# Antibody substitutions against a Caudoviricetes regulatory protein

The target was a regulatory protein from unclassified Caudoviricetes.

Target sequence: MPRLAKSKEDKQRQSLVDAIDLYMIGKIRSGADSRTAARSLGIPYSTLNKRRQNPGSFTLREIQFIANVLNVSVPSLLGEKD

Starting antibody Fv, numbered sequentially along each chain: VH: QVQLQQSDAELVKPGASVKISCKASGYISTDSYMHWVKQKPEQGLEWIGYIYLSDGDTKYNEKFKGKATLTADKSSSTAYMQLNSLTSEDSAVYFCKMNGDGYWGQGTTLTVSS VL: DIVMTQSQKFMSTSLGNRVSVTCKASQNIVYQLAWFQQKPGQSPKTLIYSISYRNSGVPDRFTGSGSGTDFTLTINNVQSEDLAEYFCQQFEDGVMTFGGGTKLEIK

This is the structural model for those sequences.
Amino acid sequence: MPRLAKSKEDKQRQSLVDAIDLYMIGKIRSGADSRTAARSLGIPYSTLNKRRQNPGSFTLREIQFIANVLNVSVPSLLGEKD
Amino acid sequence: QVQLQQSDAELVKPGASVKISCKASGYISTDSYMHWVKQKPEQGLEWIGYIYLSDGDTKYNEKFKGKATLTADKSSSTAYMQLNSLTSEDSAVYFCKMNGDGYWGQGTTLTVSS
Amino acid sequence: DIVMTQSQKFMSTSLGNRVSVTCKASQNIVYQLAWFQQKPGQSPKTLIYSISYRNSGVPDRFTGSGSGTDFTLTINNVQSEDLAEYFCQQFEDGVMTFGGGTKLEIK
Repeated sequence: MPRLAKSKEDKQRQSLVDAIDLYMIGKIRSGADSRTAARSLGIPYSTLNKRRQNPGSFTLREIQFIANVLNVSVPSLLGEKD
Repeated sequence: QVQLQQSDAELVKPGASVKISCKASGYISTDSYMHWVKQKPEQGLEWIGYIYLSDGDTKYNEKFKGKATLTADKSSSTAYMQLNSLTSEDSAVYFCKMNGDGYWGQGTTLTVSS
Repeated sequence: DIVMTQSQKFMSTSLGNRVSVTCKASQNIVYQLAWFQQKPGQSPKTLIYSISYRNSGVPDRFTGSGSGTDFTLTINNVQSEDLAEYFCQQFEDGVMTFGGGTKLEIK
């Protein structure tokens, strides 16, 4: 079913997942296993997968750490202007 | 582009050790992993492990711990795999493979024969 | 370890046809599913990494797709040089494992 127009929260959640996926693909290209790549984001792989399926479940600490690893601000990670 | 050149085929006796080299040339990213893979004729492929070329960190398939030792010389862009206590079950073609995007060496045939 | 199963050991087709090579994983794969080609007497060549990303120099007639436990390599407009064995590979859980291979013959 097509949804109503995406909410601000839906767009932020998608931006977070997209940034994580881009990072993971880059580490996989370098030859790392997916579990090692997730560890470099500071989050166990099983937890990362659970969070990706429900991005509203990321904690503030997790978002801040991911933003630091990706060298972006938290607003930028969530698709907002700095 | 990266090219991987492996050392020549080896014929050795049971109980011996062998050291296979894999020299990388071309552009090599600092964030690169060298993998080693075993292939027996008409059989599947087995992952042996990797070495992270930047710092020498290794990860092994549990089946090959004690059998294989992975090292690298960063100054020569060469990775090595030592296989110990050889038996006929170690006879195979061994490949090095750089990164997930698939630079493969030409393979090194190891024959362990009495 | 994640067991990778390629149920079709052999496939035969004609030039220009479309073929699909399938691979089933014993556990979900989110990121690291690759396909590689090995021609007789040659070293392997990676075609697809991370489920659907074509490696550099790989023709766009090769496409990867799938999710969860079911994955497919599709070869459109099969060419004579596609005579090879095709393997799937995963590296999600720290132990790399491979499918048993699918040999493609071209009539």

All structures and binding outcomes were computed, and none was checked by experiment.

## Mutant 1

Heavy-chain Tyr33Phe/Asn99Gly was combined with light-chain Tyr31Phe. Tyr33 had lain against target Ser30, Gly31 and Ala32, and Asn99 against Ser30. Tyr31 had packed on target Asp21, Met24, Ile28, Tyr45 and Arg52, hydrogen-bonding to Asp21 and Arg52.

Relative to the starting design, predicted binding improved, and this mutant became the parent. Both phenylalanines preserved the packing, although Phe31 gave up the hydrogen bonds. Gly99 made little contact, but neighbouring heavy-chain Gly100 gained a backbone hydrogen bond to target Ile28. Light-chain Val30 reached target Asn49, while light-chain Tyr49 lost its hydrogen bond to target Arg29. Glycine may have let the loop settle, but no substitution could be credited alone.

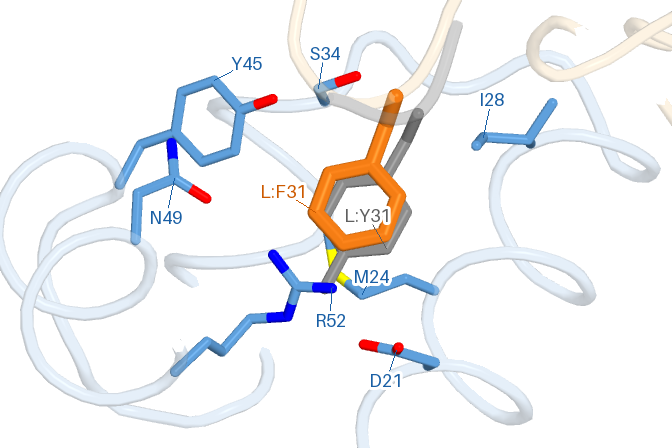
Light-chain Tyr31Phe beside target Asp21, Met24, Ile28, Tyr45 and Arg52, with the old side chain gray, the new one orange and target residues blue. Each close-up shows one of several predicted models, with close polar atoms joined by dashes; the text counts only contacts that most of the models share.

## Mutant 2

Heavy-chain Gly100Asn altered a CDR-H3 residue whose backbone hydrogen-bonded to those of target Ile28 and Arg29. Its effect was to reduce predicted binding. Asn100 held only the bond to Arg29, suggesting that in this parent the side chain cost a backbone contact without replacing it.

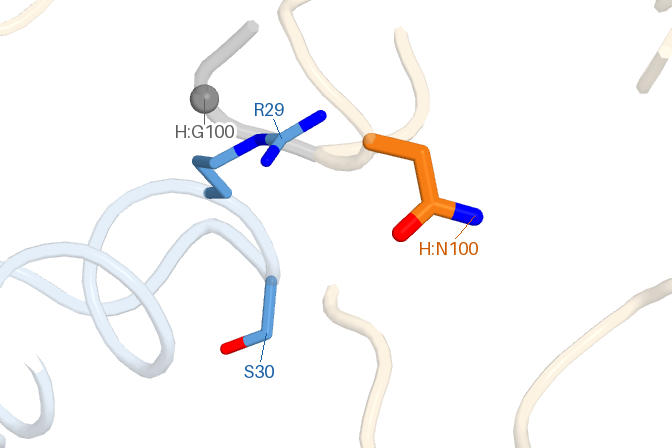
Heavy-chain Gly100Asn near target Arg29 and Ser30, with the old binder laid onto the new pose.

## Mutant 3

Heavy-chain Ser32Leu enlarged a CDR-H1 residue that only grazed target Ser30. With it, the modelled complex seemed more loosely bound. Leucine made the same marginal contact, so the contacts did not explain the decline.

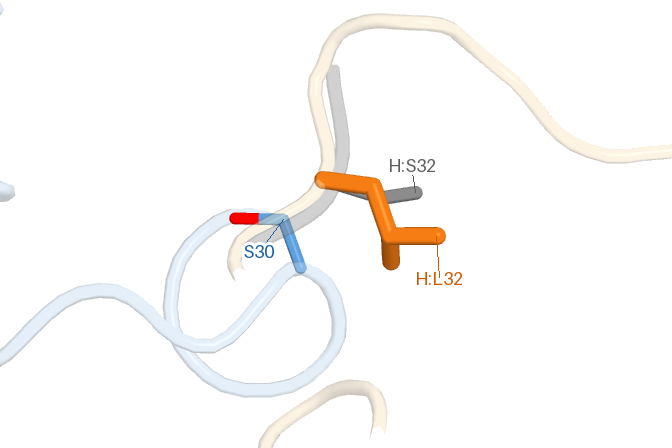
Heavy-chain Ser32Leu near target Ser30.

## Mutant 4

Heavy-chain Gly100Asn was joined by light-chain Glu92Asp/Asp93Asn in CDR-L3. Gly100 had bonded to target Ile28 and Arg29. Glu92 had hydrogen-bonded to target Ser34 and Tyr45 and paired its backbone with Ser34 and Arg35, while Asp93 brushed target Asp33 and Arg35.

In predicted binding, the parent had a large advantage. Asn100 bonded to Ile28 and Arg29, but Asp92 lost the backbone pairing. The salt bridge from heavy-chain Asp101 to target Arg29 also disappeared, as did a bond from light-chain Gly94 to target Asp33. These combined losses probably outweighed the asparagine's contacts.

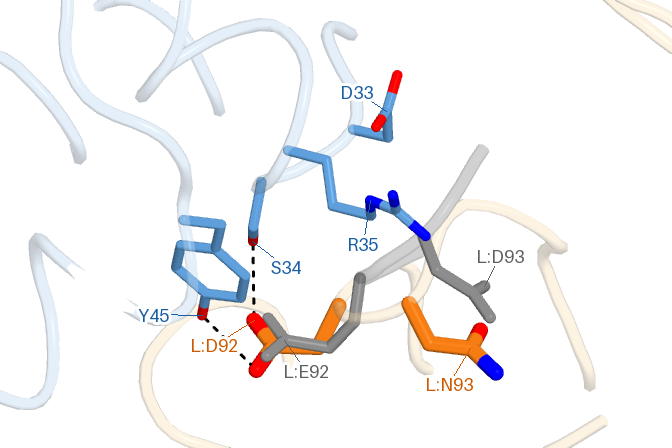
Light-chain Glu92Asp/Asp93Asn beside target Asp33, Ser34, Arg35 and Tyr45.

## Mutant 5

Light-chain Gln32Gly/Asp93Asn changed CDR-L1 and CDR-L3. Gln32 had packed on target Ile28 and hydrogen-bonded to the backbone of Ala32, whereas Asp93 lay at the fringe of target Asp33 and Arg35.

This mutant showed enhanced predicted binding and became the parent. The Gly32 backbone bonded to target Ser34, light-chain Tyr49 regained its bond to target Arg29, and Asn93 remained peripheral. Glycine may have allowed a closer approach, and asparagine may have eased repulsion from target Asp33, but their contributions were not separated.

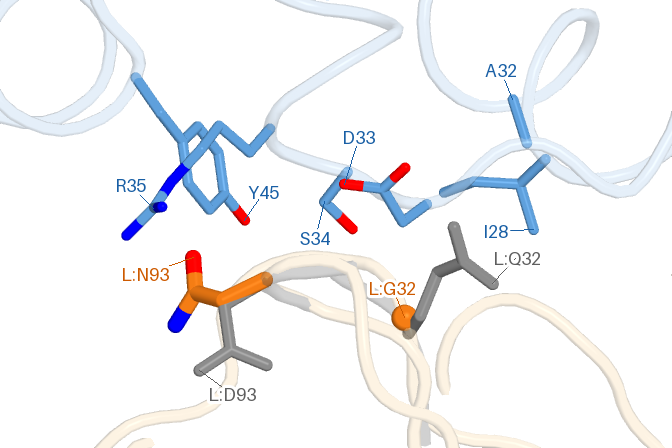
Light-chain Gln32Gly/Asp93Asn near target Ile28, Ala32, Asp33, Ser34 and Arg35.

## Mutant 6

Light-chain Ser50Gly/Tyr53Asn/Phe91Leu shrank residues in CDR-L2 and CDR-L3. Ser50 had skimmed target Ile25 and Ile28, Tyr53 had packed on Ile25, and Phe91 had covered target Ala32 and Asp33.

Relative to the parent, predicted binding deteriorated. Leu91 retained the phenylalanine's contacts, but Asn53 scarcely reached Ile25. A small polar side chain was probably poor cover for this hydrophobic residue, though the other substitutions may have contributed.

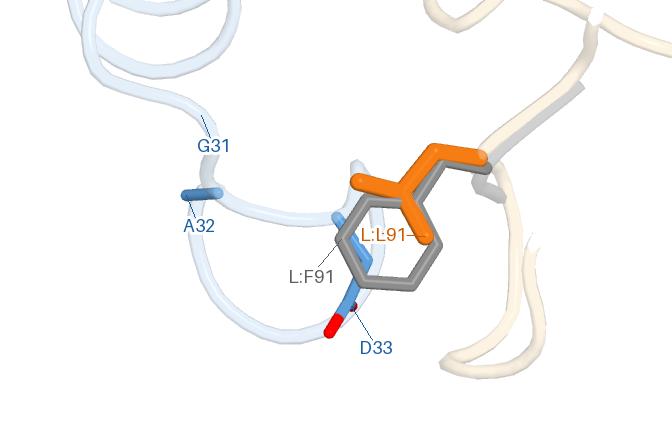
Light-chain Phe91Leu beside target Gly31, Ala32 and Asp33.

## Mutant 7

Heavy-chain Phe33Gly/Gly99Thr replaced the ring lying on target Ser30, Gly31 and Ala32 and enlarged a glycine that just touched Arg29 through Gly31. Together they sharply reduced predicted binding.

Gly33 made no lasting contact, and Thr99 packed on target Gly31. Heavy-chain Asp31, His35 and Gly100 lost their bonds to target Lys27, Gly31 and Arg29, respectively. Removing the ring, crowding position 99, or both had apparently loosened the heavy chain's hold.

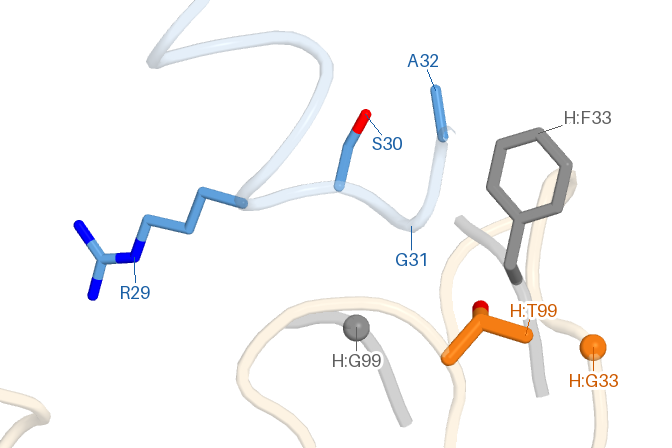
Heavy-chain Phe33Gly/Gly99Thr near target Arg29, Ser30, Gly31 and Ala32.

## Mutant 8

Light-chain Glu92Asp, now alone, shortened the residue that engaged target Ser34, Arg35 and Tyr45. With it, the modelled complex seemed far more loosely bound. Aspartate still hydrogen-bonded to Ser34 and Tyr45 but again lost the backbone pairing with Ser34 and Arg35. Since the charge was unchanged, glutamate's extra methylene probably allowed side chain and backbone to bond simultaneously.

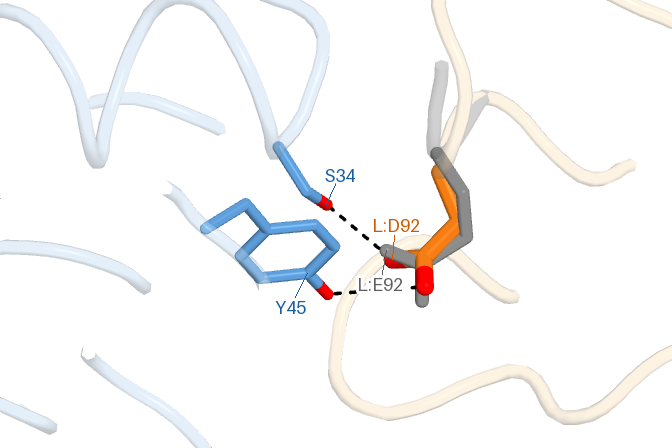
Light-chain Glu92Asp beside target Ser34 and Tyr45.

## Mutant 9

Heavy-chain Phe33Thr was paired with light-chain Gly32Thr. Phe33 had covered target Ser30 through Ala32, and Gly32 had bonded to target Ser34. Predicted binding strongly favored the parent. The mutant could not be placed reliably on the target, so lost aromatic packing and crowding by threonine remained only possible explanations.

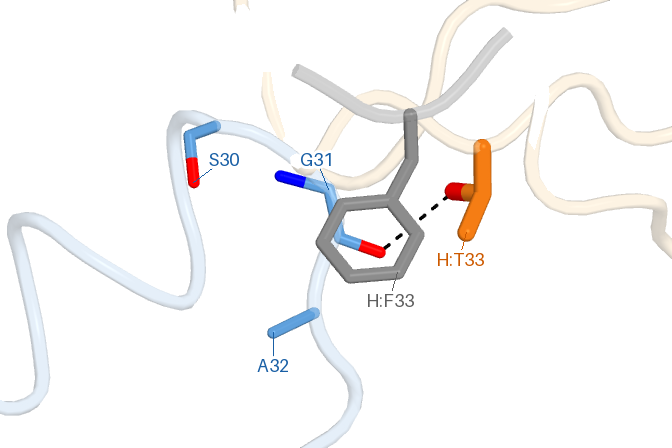
Heavy-chain Phe33Thr with target Ser30, Gly31 and Ala32.

## Mutant 10

Light-chain Phe31Tyr/Gly32Val changed the ring on the target patch around Met24 and Ile28, together with the glycine bonded to target Ser34. This mutant showed greatly diminished predicted binding, and its position on the target was uncertain. Tyrosine had been accommodated in the starting design, making valine the likelier cause. Like threonine, it branches close to the backbone and may have lacked room.

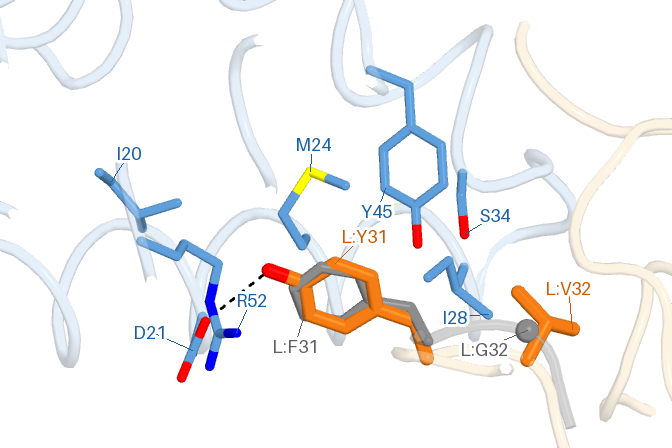
Light-chain Phe31Tyr/Gly32Val with target Asp21, Met24, Ile28, Ser34, Tyr45 and Arg52.

## Mutant 11

Heavy-chain Asp31Phe replaced the CDR-H1 residue that formed a salt bridge with target Lys27. Relative to the parent, predicted binding deteriorated severely. The antibody adopted another pose, with Phe31 contacting target Leu60 and Gln64. The charge pair had probably helped fix the original orientation.

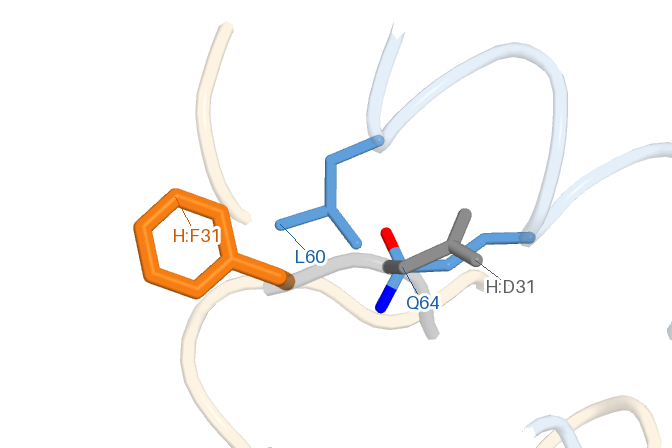
Heavy-chain Asp31Phe near target Leu60 and Gln64, with the old binder laid onto the new pose.

## Mutant 12

Heavy-chain Ser32Glu/Phe33Tyr/Gly99Tyr altered a cluster around target Ser30, where Phe33 packed and the others made glancing contact. The effect was a steep reduction in predicted binding.

The antibody shifted, placing Tyr33 against target Arg61, Gln64, Phe65 and Asn68, and Tyr99 against Asn68 and Asn71. Because the starting design had accommodated Tyr33, the bulk at 99 or the charge at 32 was more probably responsible.

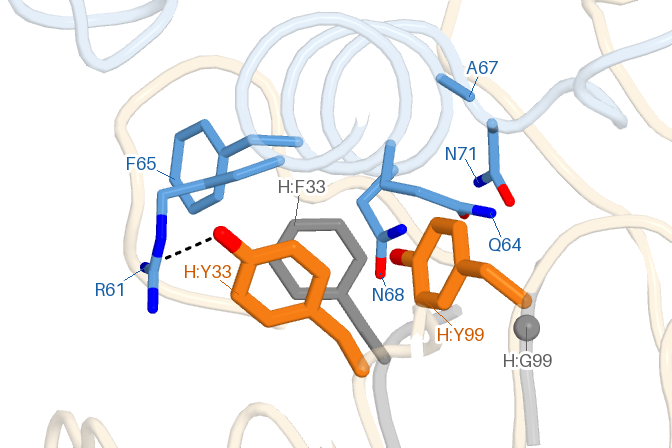
Heavy-chain Phe33Tyr/Gly99Tyr near target Arg61, Gln64, Phe65, Asn68 and Asn71, with the old binder laid onto the new pose.

## Mutant 13

Light-chain Glu92His placed an imidazole where glutamate had bonded to target Ser34, Arg35 and Tyr45. With it, the complex was predicted to be much more loosely bound. No dependable pose emerged, but histidine presumably could not reproduce the reach and hydrogen-bonding geometry of the carboxylate.

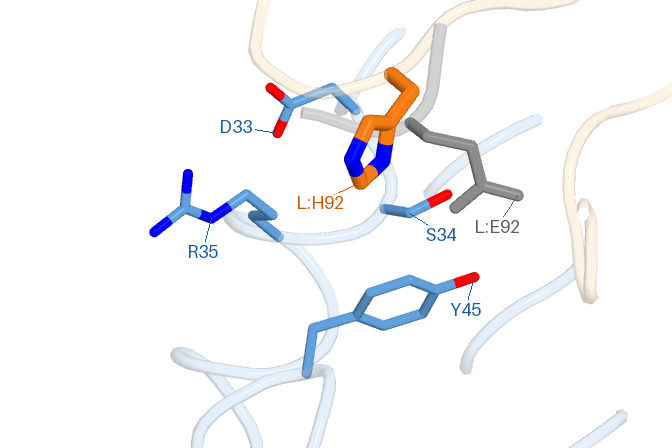
Light-chain Glu92His with target Asp33, Ser34, Arg35 and Tyr45.

## Mutant 14

Heavy-chain Gly100Asn was made in the parent carrying light-chain Gln32Gly/Asp93Asn, where the Gly100 backbone bonded only to target Arg29. In predicted binding, the advantage went to the mutant, which became the parent.

Asn100 kept that bond, packed on Arg29 and used its side chain to bond to the target Ile28 backbone. Light-chain Ser50 and Phe91 gained packing on target Ile25 and Gly31, respectively, although light-chain Tyr49 lost its bond to Arg29. The substitution that had cost an Ile28 bond in mutant 2 now supplied one, suggesting that its value depended on how the light chain seated the antibody.

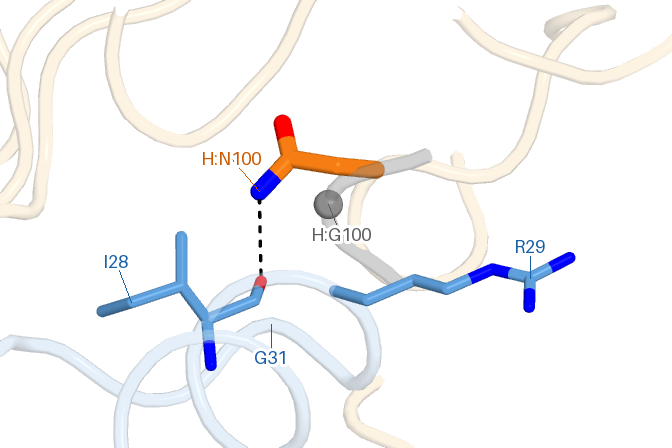
Heavy-chain Gly100Asn beside target Ile28, Arg29 and Gly31.

## Mutant 15

Heavy-chain Gly99Asn was combined with light-chain Tyr49Phe. Gly99 had lightly touched target Arg29 through Gly31, and Tyr49, a framework residue, had packed on Arg29.

This mutant showed diminished predicted binding. Asn99 packed on target Ser30 and Phe49 on Ile25 and Arg29, while light-chain Ser50 lost its packing on Ile25. The contacts gave no clear explanation, though the result fitted a preference for glycine at 99.

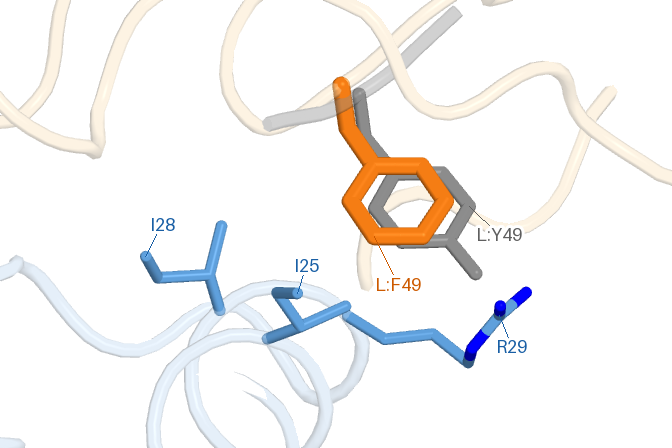
Light-chain Tyr49Phe beside target Ile25, Ile28 and Arg29.

## Mutant 16

Heavy-chain Ser32Thr added a methyl group to a residue in faint contact with target Ser30. Predicted binding persisted essentially unchanged, and the parent was retained. Threonine was equally peripheral, suggesting that a small polar residue sufficed.

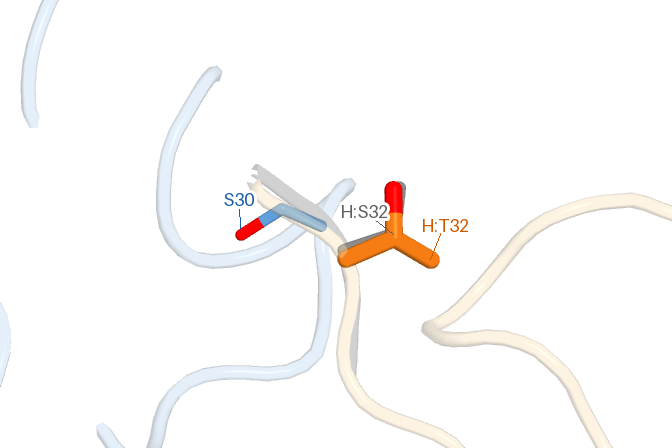
Heavy-chain Ser32Thr near target Ser30.

## Mutant 17

Heavy-chain Phe33Tyr restored the hydroxyl to the ring over target Ser30, Gly31 and Ala32. It left predicted binding about as it was, and the parent was retained. Packing and the backbone bond to Ser30 were preserved, so the ring apparently mattered more than its hydroxyl.

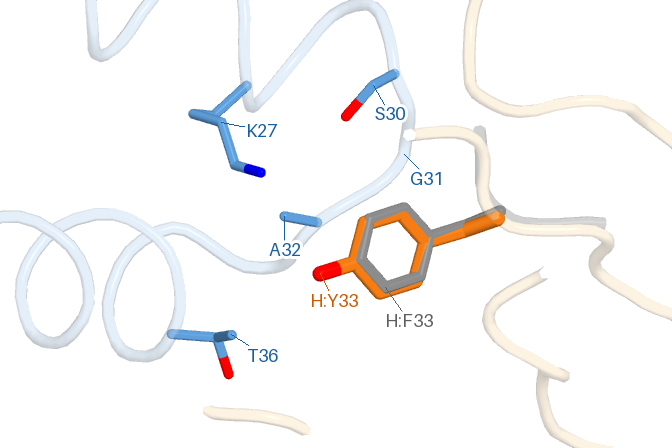
Heavy-chain Phe33Tyr beside target Ser30, Gly31 and Ala32.

## What the predictions favored

The best design was mutant 14, carrying heavy-chain Tyr33Phe/Asn99Gly/Gly100Asn and light-chain Tyr31Phe/Gln32Gly/Asp93Asn. Its interface was confidently modelled, and its predicted binding was far better than at the start.

Final sequence: VH: QVQLQQSDAELVKPGASVKISCKASGYISTDSFMHWVKQKPEQGLEWIGYIYLSDGDTKYNEKFKGKATLTADKSSSTAYMQLNSLTSEDSAVYFCKMGNDGYWGQGTTLTVSS VL: DIVMTQSQKFMSTSLGNRVSVTCKASQNIVFGLAWFQQKPGQSPKTLIYSISYRNSGVPDRFTGSGSGTDFTLTINNVQSEDLAEYFCQQFENGVMTFGGGTKLEIK

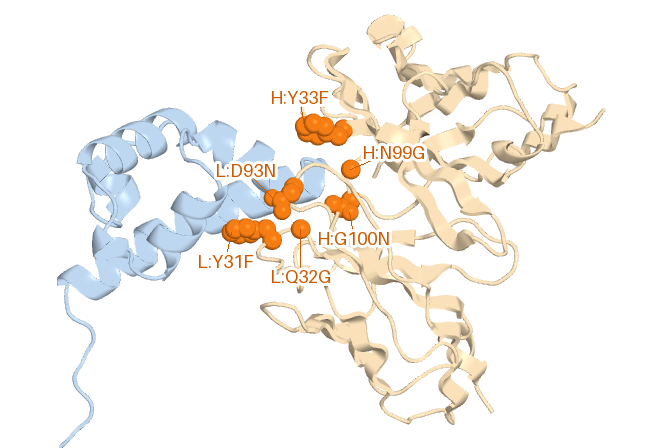
The whole final complex, with the target pale blue, the binder pale orange and side chains that differ from the start as orange spheres.

The predictions favored aromatic cover for the target's Ser30–Asp33 segment, from phenylalanine or tyrosine at heavy-chain 33 and from light-chain Phe91. The best design also placed light-chain Phe31 on the patch around target Met24 and Ile28, and light-chain Tyr53 on target Ile25.

Among polar contacts, the models favored heavy-chain Asp31 opposite target Lys27 and, specifically, glutamate at light-chain 92 for target Ser34, Arg35 and Tyr45. Heavy-chain Asp101 paired with target Arg29, and heavy-chain His35 bonded to the target Gly31 backbone. Asparagine at heavy-chain 100 helped only once light-chain Gly32 and Asn93 were both present.

Glycine appeared preferable at heavy-chain 99 and light-chain 32, although neither was tested alone. The predictions argued against shortening or replacing light-chain Glu92, removing the charge of heavy-chain Asp31 and placing leucine at heavy-chain 32. They also disfavored combinations that removed the ring at heavy-chain 33 or put branched or bulky side chains at those glycines.